# Fitting a nanobody to an acidic, partly oily patch

How do you grip a surface where acidic side chains sit beside oily ones? Carboxylates need water or a polar partner, while phenylalanines and isoleucines favor burial. This site, on a DUF2283 domain-containing protein from Bacillales, mixes both in a short strand and its neighboring loops, with a lysine among them.

Target: MRRKFSPVRSDNKIEYEFSGELVKVTYTALTIEENKGFPVTIIETETTDIFDFSKFPNGEAVVSEIETTLSINPFISIKRINDVLELEVINYIEANATEEEKYPKWEEI

Starting nanobody: QVQLVESGGGLVQAGGSLKVSCAASGRTFRMLILAWFRQAPGKEREFVSGIYTDGDTHYADSVKGRFTISRDNTKNTVSLQMDSLKPEDTAVYYCAARSAVFRLTPGPDKYRYWGQGTQVTVSS

Predicted structure:
Amino acid sequence: MRRKFSPVRSDNKIEYEFSGELVKVTYTALTIEENKGFPVTIIETETTDIFDFSKFPNGEAVVSEIETTLSINPFISIKRINDVLELEVINYIEANATEEEKYPKWEEI
Amino acid sequence: QVQLVESGGGLVQAGGSLKVSCAASGRTFRMLILAWFRQAPGKEREFVSGIYTDGDTHYADSVKGRFTISRDNTKNTVSLQMDSLKPEDTAVYYCAARSAVFRLTPGPDKYRYWGQGTQVTVSS
């Protein structure tokens, strides 16, 4: 299968594990807890979902119709072209991101 | 956004046949897994038959050999041919659809889109 990242500047984190056409997504949201008279506290909330693309046919999905327990939809595009699965997914990058992170390419995985 | 509309329900004598059909709106029909469910009065909704995007089919044991599910991706329809009908097959029959992308974590209902149902009544 092939994957491309779609870069987004964010302090949140998103991690992908690819195993065949099985994709595990872990999303970590950072929130700021405001406390009067105390330093700001950062709270991390982690959610995980697993997606199986093994029955996804040639064509393009409507990504807004994908069900997930994540608070965000990680998929930008979901396609199978000539039996090859192609996923474009969000990648959160930092302000000091490398050129490779800012301008990602399709990768065989 | 998928809308599902069933048709073809009615009254039939035991041993008879009936075909129910479901028309789907939208350009994503071929990307959907489709199923028929049924619900008799006072009972829980139960799985009847399903058809995958590749045409692979599955049937509940109670209907296997009597019912045939089919899909037509050019007409955006899924159909259920019901033969050798029994009074026990009396129910509201529902068309349901889901994405071909499976979510494996525990969660709510596997089918996102539902029709309004069509009544099938089998008289003795």
């Amino acid at each position: 299968m092939r994957r491309k990242f779609s870069p987004v500047r964010s302090d949140n984190k998103i991690e992908y594990e690819f195993s065949g056409e099985l994709v595990k997504v872990t999303y970590t949201a950072l929130t700021i807890e405001e406390n009067k008279g105390f330093p700001v506290t950062i709270i991390e909330t982690e959610t995980t979902d697993i997606f199986d693309f093994s029955k996804f046919p040639n064509g393009e999905a409507v990504v807004s119709e994908i069900e997930t327990t994540l608070s965000i939809n990680p998929f930008i595009s979901i396609k199978r072209i000539n039996d090859v699965l192609e996923l474009e997914v969000i990648n959160y990058i930092e302000a000091n991101a490398t050129e490779e992170e800012k301008y990602p390419k399709w990768e065989e995985i | 956004q998928v809308q599902l509309v069933e048709s073809g329900g009615g009254l039939v004598q035991a041993g008879g046949s009936l075909k129910v059909s479901c028309a789907a709106s939208g350009r994503t029909f071929r990307m959907l897994i489709l199923a028929w469910f049924r619900q008799a009065p006072g009972k829980e909704r139960e799985f009847v038959s399903g058809i995958y995007t590749d045409g692979d089919t599955h049937y509940a044991d109670s209907v296997k050999g009597r019912f045939t599910i089919s899909r037509d991706n050019t007409k955006n329809t899924v159909s259920l041919q019901m033969d050798s009908l029994k009074p026990e097959d009396t129910a509201v029959y529902y068309c349901a659809a889901r994405s071909a992308v499976f979510r494996l974590t525990p969660g709510p209902d596997k089918y996102r889109y539902w029709g309004q149902g069509t009544q099938v009544t089998v008289s003795s």

All structures and binding outcomes here come from a model, and none has been measured. Numbering is sequential along each chain, without an antibody scheme. Each mutant is built on, and compared with, the best design so far.

## M31W and A100P

The predicted effect is negative. Binder Met31, in CDR1, lies against the target's Phe56–Glu60 loop, and Ala100, in CDR3, also touches target Phe56. The mutant cannot be placed reliably. Tryptophan's bulk or proline's rigidity could be responsible.

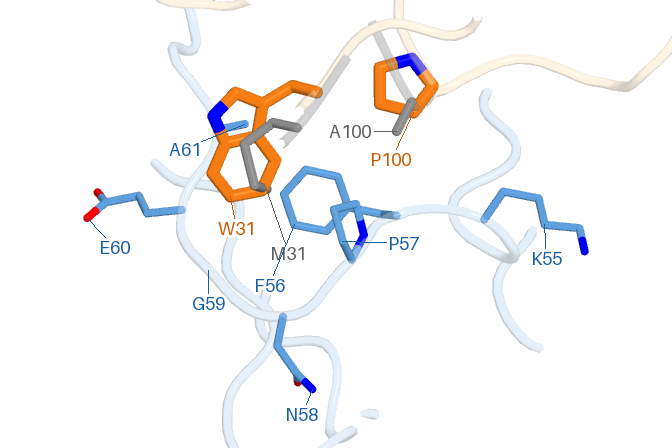
M31W and A100P near target Phe56 and Pro57, with old side chains gray, new ones orange and target residues blue. The close-ups each come from a single predicted structure, whose polar contacts are dashed; the discussion ignores those that don't recur across predictions.

## Y52Q, F102R and R103D

This mutant underperforms in silico. Binder Tyr52 (CDR2) originally rests on target Lys55, Phe102 bonds backbone to backbone with target Asp52, and Arg103 forms a salt bridge with target Asp49. The new pose is uncertain, though aspartate could plausibly repel Asp49.

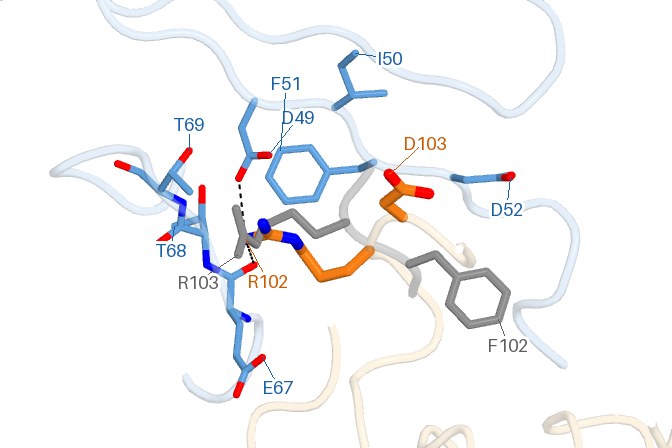
F102R and R103D near target Asp49, Asp52 and Glu67.

## T53I

The change is expected to hurt. Binder Thr53, in CDR2, hydrogen-bonds to the backbone of target Lys55 and touches Pro57. Isoleucine has no hydroxyl, which may explain why no dependable pose emerges.

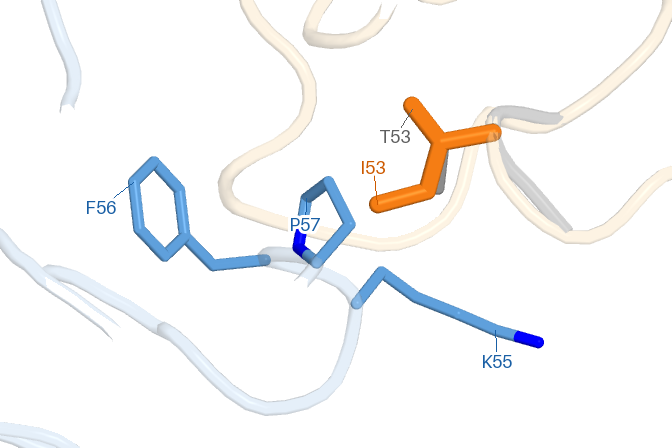
T53I laid onto the earlier pose, beside target Lys55 and Pro57.

## R30E and R103I

A weaker binder is expected, and its placement is unclear. The pair removes binder Arg30's hydrogen bond to the backbone of target Asn58 and Arg103's salt bridge to target Asp49. Losing positive charge may be costly against an acidic surface.

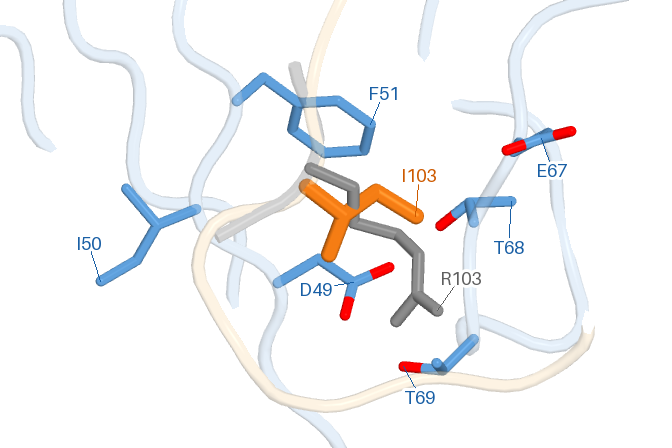
R103I near target Asp49, Glu67 and Thr68.

## R112N

Here the predicted effect is negative, with no trustworthy pose. Binder Arg112, late in CDR3, lies against target Glu67 and pairs with its charge. Short, neutral asparagine probably cannot supply the same contact.

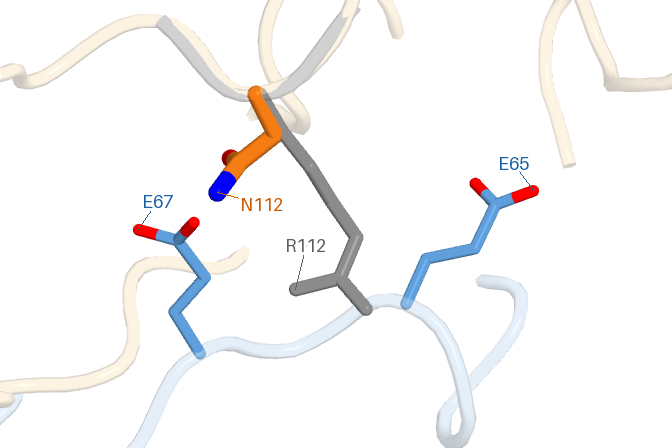
R112N laid onto the earlier pose, near target Glu65 and Glu67.

## T53I, L104I and R112I

The trio underperforms in silico and leaves the pose unresolved. It repeats the unfavorable T53I, removes Arg112's charge, and alters Leu104, which meets target Ile50 through both packing and a backbone hydrogen bond. Their separate costs are unknown.

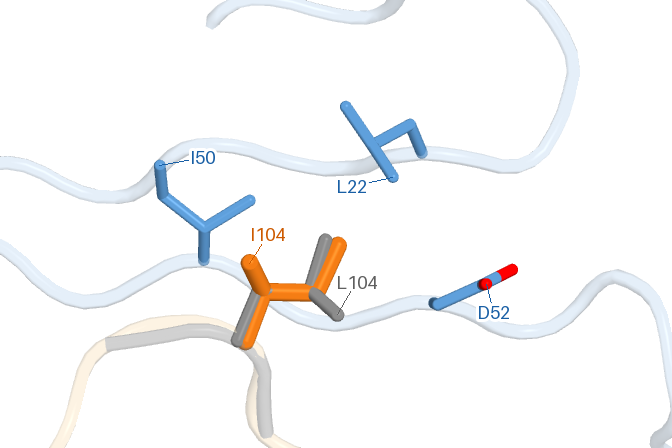
L104I beside target Leu22, Ile50 and Asp52.

## V101R and L104G

These changes are expected to hurt. Binder Val101 nestles among target Phe51, Phe53 and Ile66, an awkward place for a charge, and glycine strips away Leu104's packing on target Ile50. Without a reliable pose, both explanations remain guesses.

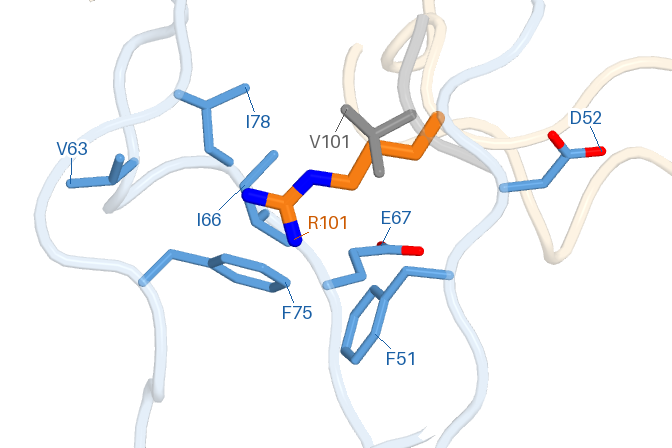
V101R laid onto the earlier pose, near target Phe51, Ile66 and Ile78.

## A100Y

This mutant is expected to be a weaker binder, and the model cannot settle its position. Binder Ala100 already touches target Phe56, so there may be no room for a ring.

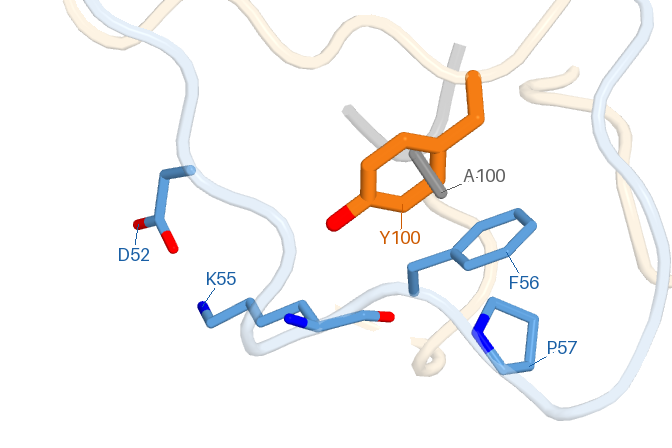
A100Y near target Lys55, Phe56 and Pro57.

## T57A and F102Y

The predicted effect is positive. Binder position 57 makes no lasting target contact either way, while Tyr102 keeps the backbone bond to target Asp52 and adds packing there. Elsewhere, binder Tyr113 gains a hydrogen bond to target Glu65 as Gln1 loses one. Credit cannot be divided, and both changes carry forward.

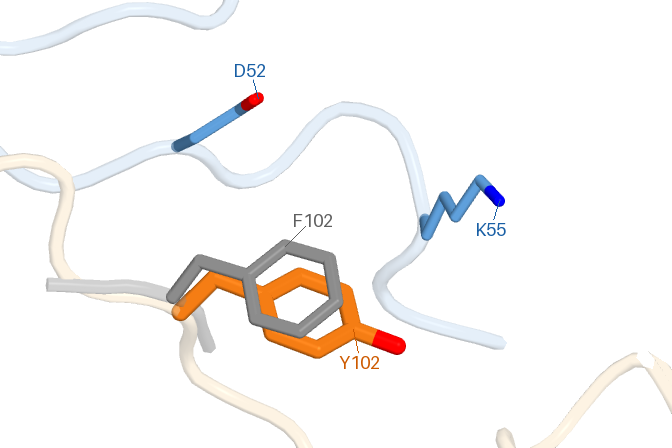
F102Y beside target Asp52 and Lys55.

## P106T

This mutant outperforms in silico by a wide margin and becomes the best design so far. Neither residue at this CDR3 position touches the target consistently, yet the pose shifts. Binder Val101 takes over the backbone bond to target Asp52, Tyr102 now packs against and hydrogen-bonds to target Asp49, and Arg103 trades its Asp49 salt bridge for one with Asp52. Removing proline may free the loop to sit differently along the strand.

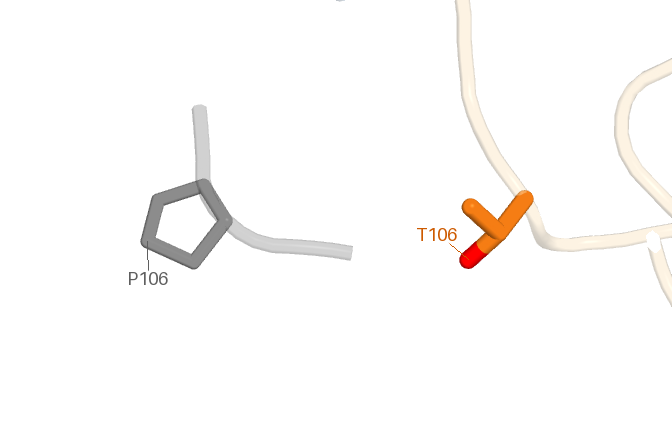
P106T with the old binder laid onto the new pose, and no target residue close enough to draw.

## Y52R and Y102R

The pair is expected to hurt badly. Binder Arg52 only grazes target Lys55, where tyrosine packed, and binder Asp56 loses its salt bridge to that lysine, perhaps through charge repulsion. Arg102 gains a salt bridge with target Asp49 but gives up packing on Asp49 and Ile50. A new charge pair does not guarantee a better interface.

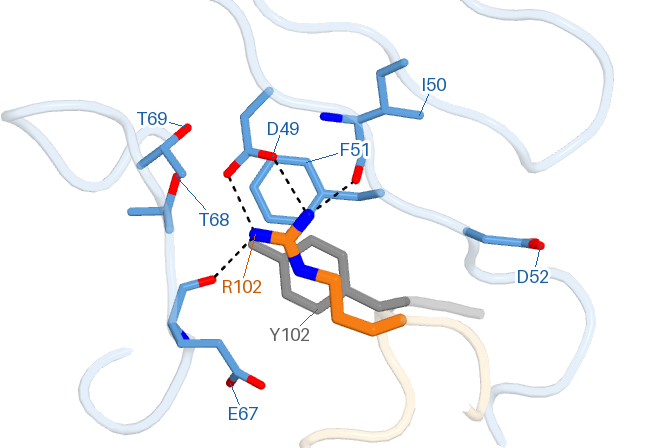
Y102R near target Asp49, Ile50, Phe51 and Glu67.

## R112Y

The predicted effect is neutral, so arginine stays. Tyrosine loses the salt bridge to target Glu67 and a hydrogen bond to Glu65's backbone, but still lies against Glu67. In this pose, a side chain large enough to reach seems to suffice.

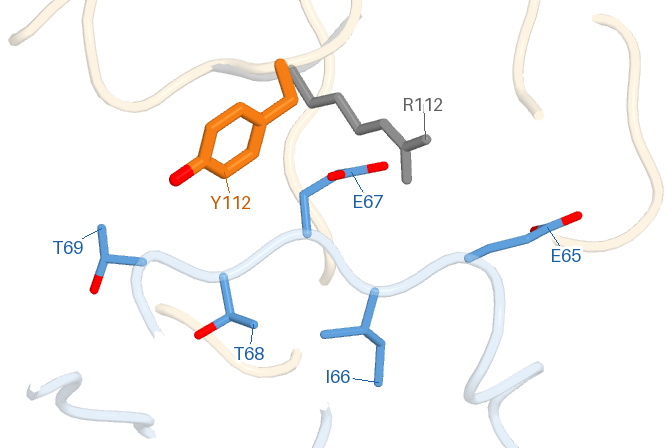
R112Y near target Glu65 and Glu67.

## D56Q, V101S and R103Y

A much weaker binder is expected. Binder Gln56 reduces a salt bridge with target Lys55 to a hydrogen bond. Ser101 keeps its backbone bond and touches target Phe53, but loses Phe51, Phe56 and Ile66. Tyr103 forfeits the salt bridge to target Asp52. Any of these losses could contribute.

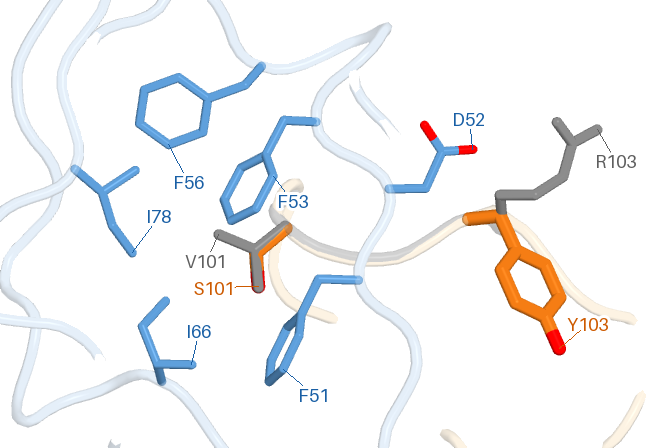
V101S and R103Y near target Phe51, Asp52, Phe56 and Ile66.

## M31F, Y52E and Y102F

This mutant outperforms in silico, and all three changes are kept. Binder Phe31 covers the same loop as methionine. Glu52 packs against target Lys55, whose charge it complements, though no salt bridge appears. Phe102 loses tyrosine's hydrogen bonds but packs across target Asp49, Ile50, Phe51 and Glu67. Meanwhile, binder Arg103 gains a hydrogen bond to target Ser54 and approaches Lys55, and Arg112 loses its salt bridge.

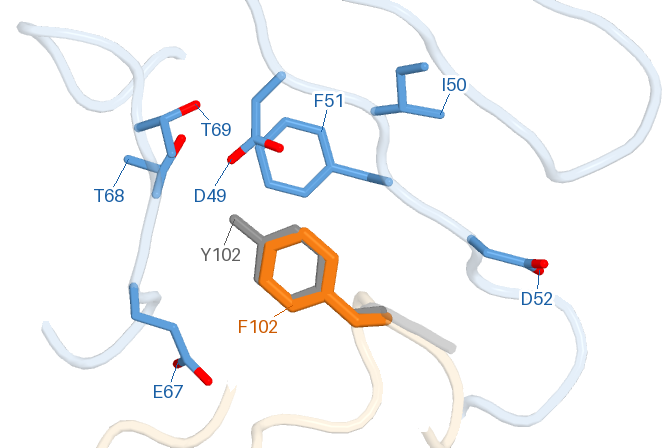
Y102F near target Asp49, Ile50, Phe51 and Glu67.

## R30G, T53S and F102G

The predicted effect is strongly negative. Binder Gly30 loses the hydrogen bond to target Asn58. Ser53 still bonds to target Lys55's backbone but leaves Pro57. Gly102 gains a backbone bond to target Asp52 while surrendering all the ring's packing. Together, the smaller residues probably leave too much surface uncovered.

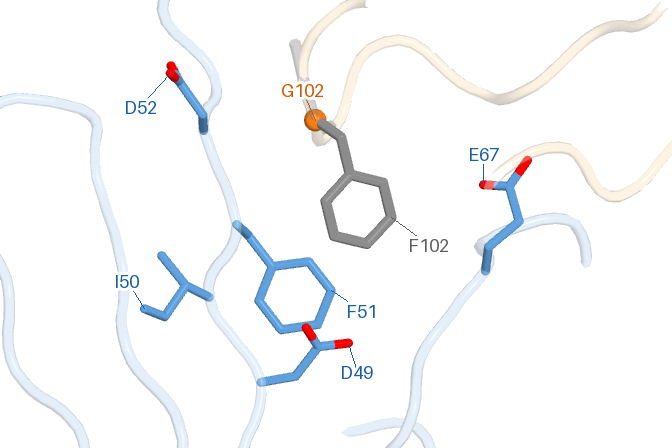
F102G near target Asp49, Phe51 and Asp52.

## R103V

This change is expected to hurt. Valine still touches target Asp52 but loses the hydrogen bond to Ser54 and packing on Lys55, even as binder Arg112 regains its salt bridge. Arginine's reach and polar tip seem to outweigh its closeness to another positive charge.

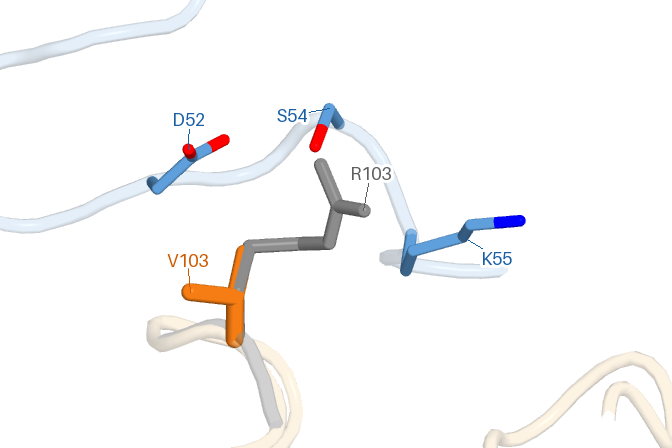
R103V beside target Asp52, Ser54 and Lys55.

## F31M

Predicted binding is about the same, and Phe31 remains. Both side chains cover target Phe56, Pro57, Gly59 and Glu60. This suggests that the earlier gain owes more to Y52E, Y102F or both than to M31F.

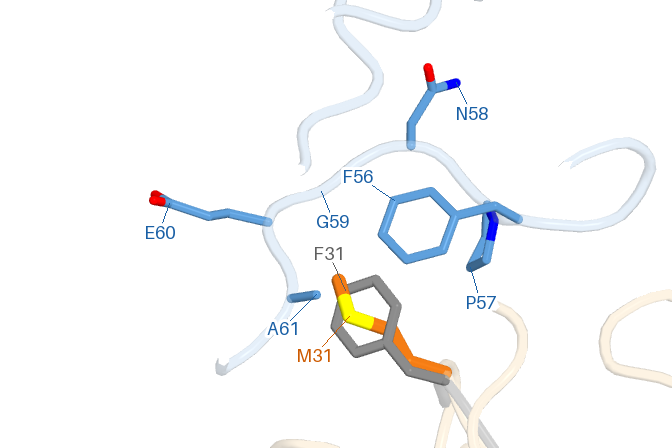
F31M against the target loop from Phe56 to Ala61.

## D54W and R103H

This mutant underperforms sharply in silico, with no credible pose. Tryptophan removes binder Asp54's salt bridge to target Lys55, and histidine may be too short to reproduce Arg103's contacts with target Ser54 and Lys55.

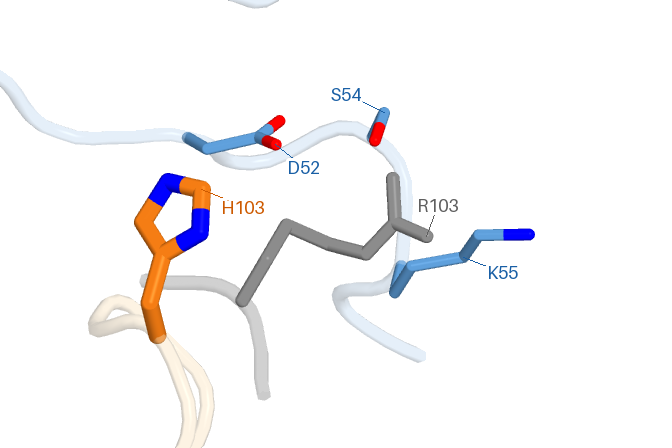
R103H near target Asp52, Ser54 and Lys55.

## R30H and D54W

Again a far weaker binder is expected, and the pose is uncertain. Binder Arg30's bond to target Asn58 is put at risk, and Asp54's salt bridge is removed. D54W is the common suspect in these two mutants, but is never tested alone.

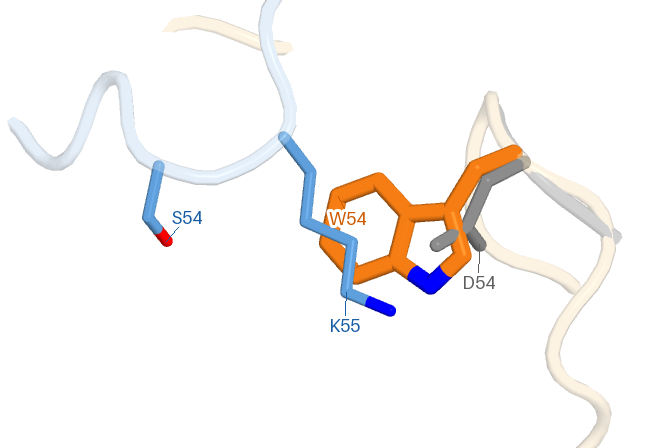
D54W laid onto the earlier pose, beside target Ser54 and Lys55.

## The best design

The overall best carries M31F, Y52E, T57A and P106T, with position 102 back at phenylalanine. It far outperforms the start in silico, and its interface is modelled with confidence.

Final nanobody: QVQLVESGGGLVQAGGSLKVSCAASGRTFRFLILAWFRQAPGKEREFVSGIETDGDAHYADSVKGRFTISRDNTKNTVSLQMDSLKPEDTAVYYCAARSAVFRLTTGPDKYRYWGQGTQVTVSS

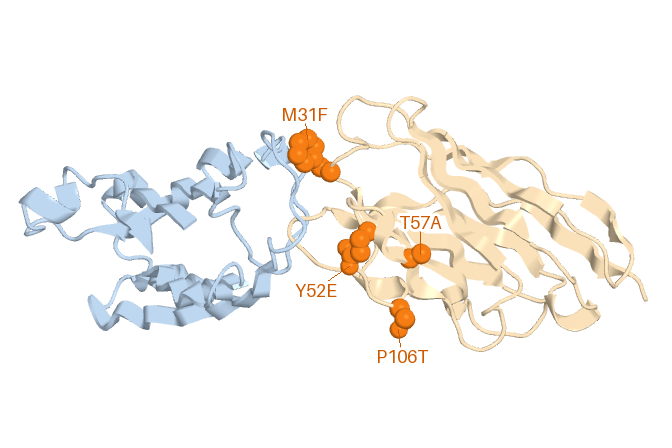
The final complex, with the target pale blue, the binder pale orange and side chains that differ from the start as orange spheres.

## What this target wants

The predictions favor a CDR3 with small Ala100 against target Phe56, hydrophobic Val101 among the target's phenylalanines and Ile66, an aromatic ring at 102 across target Asp49–Phe51, and long, polar Arg103 reaching target Ser54. Threonine is preferred to proline at binder position 106, apparently for loop shape.

In CDR2, they favor surrounding target Lys55 with acidic Glu52, Asp54 and Asp56, while Thr53 bonds to its backbone. In CDR1, Arg30 holds the backbone of target Asn58, and either methionine or phenylalanine suits position 31. Binder position 112 accepts arginine or tyrosine in the shifted pose.

Single changes argue against tyrosine at binder position 100, isoleucine at 53, valine at 103 and, in the starting pose, asparagine at 112. Combined changes warn, less directly, against polar residues at 101, losing the ring at 102, and replacing the acids around target Lys55 or crowding it with more positive charge.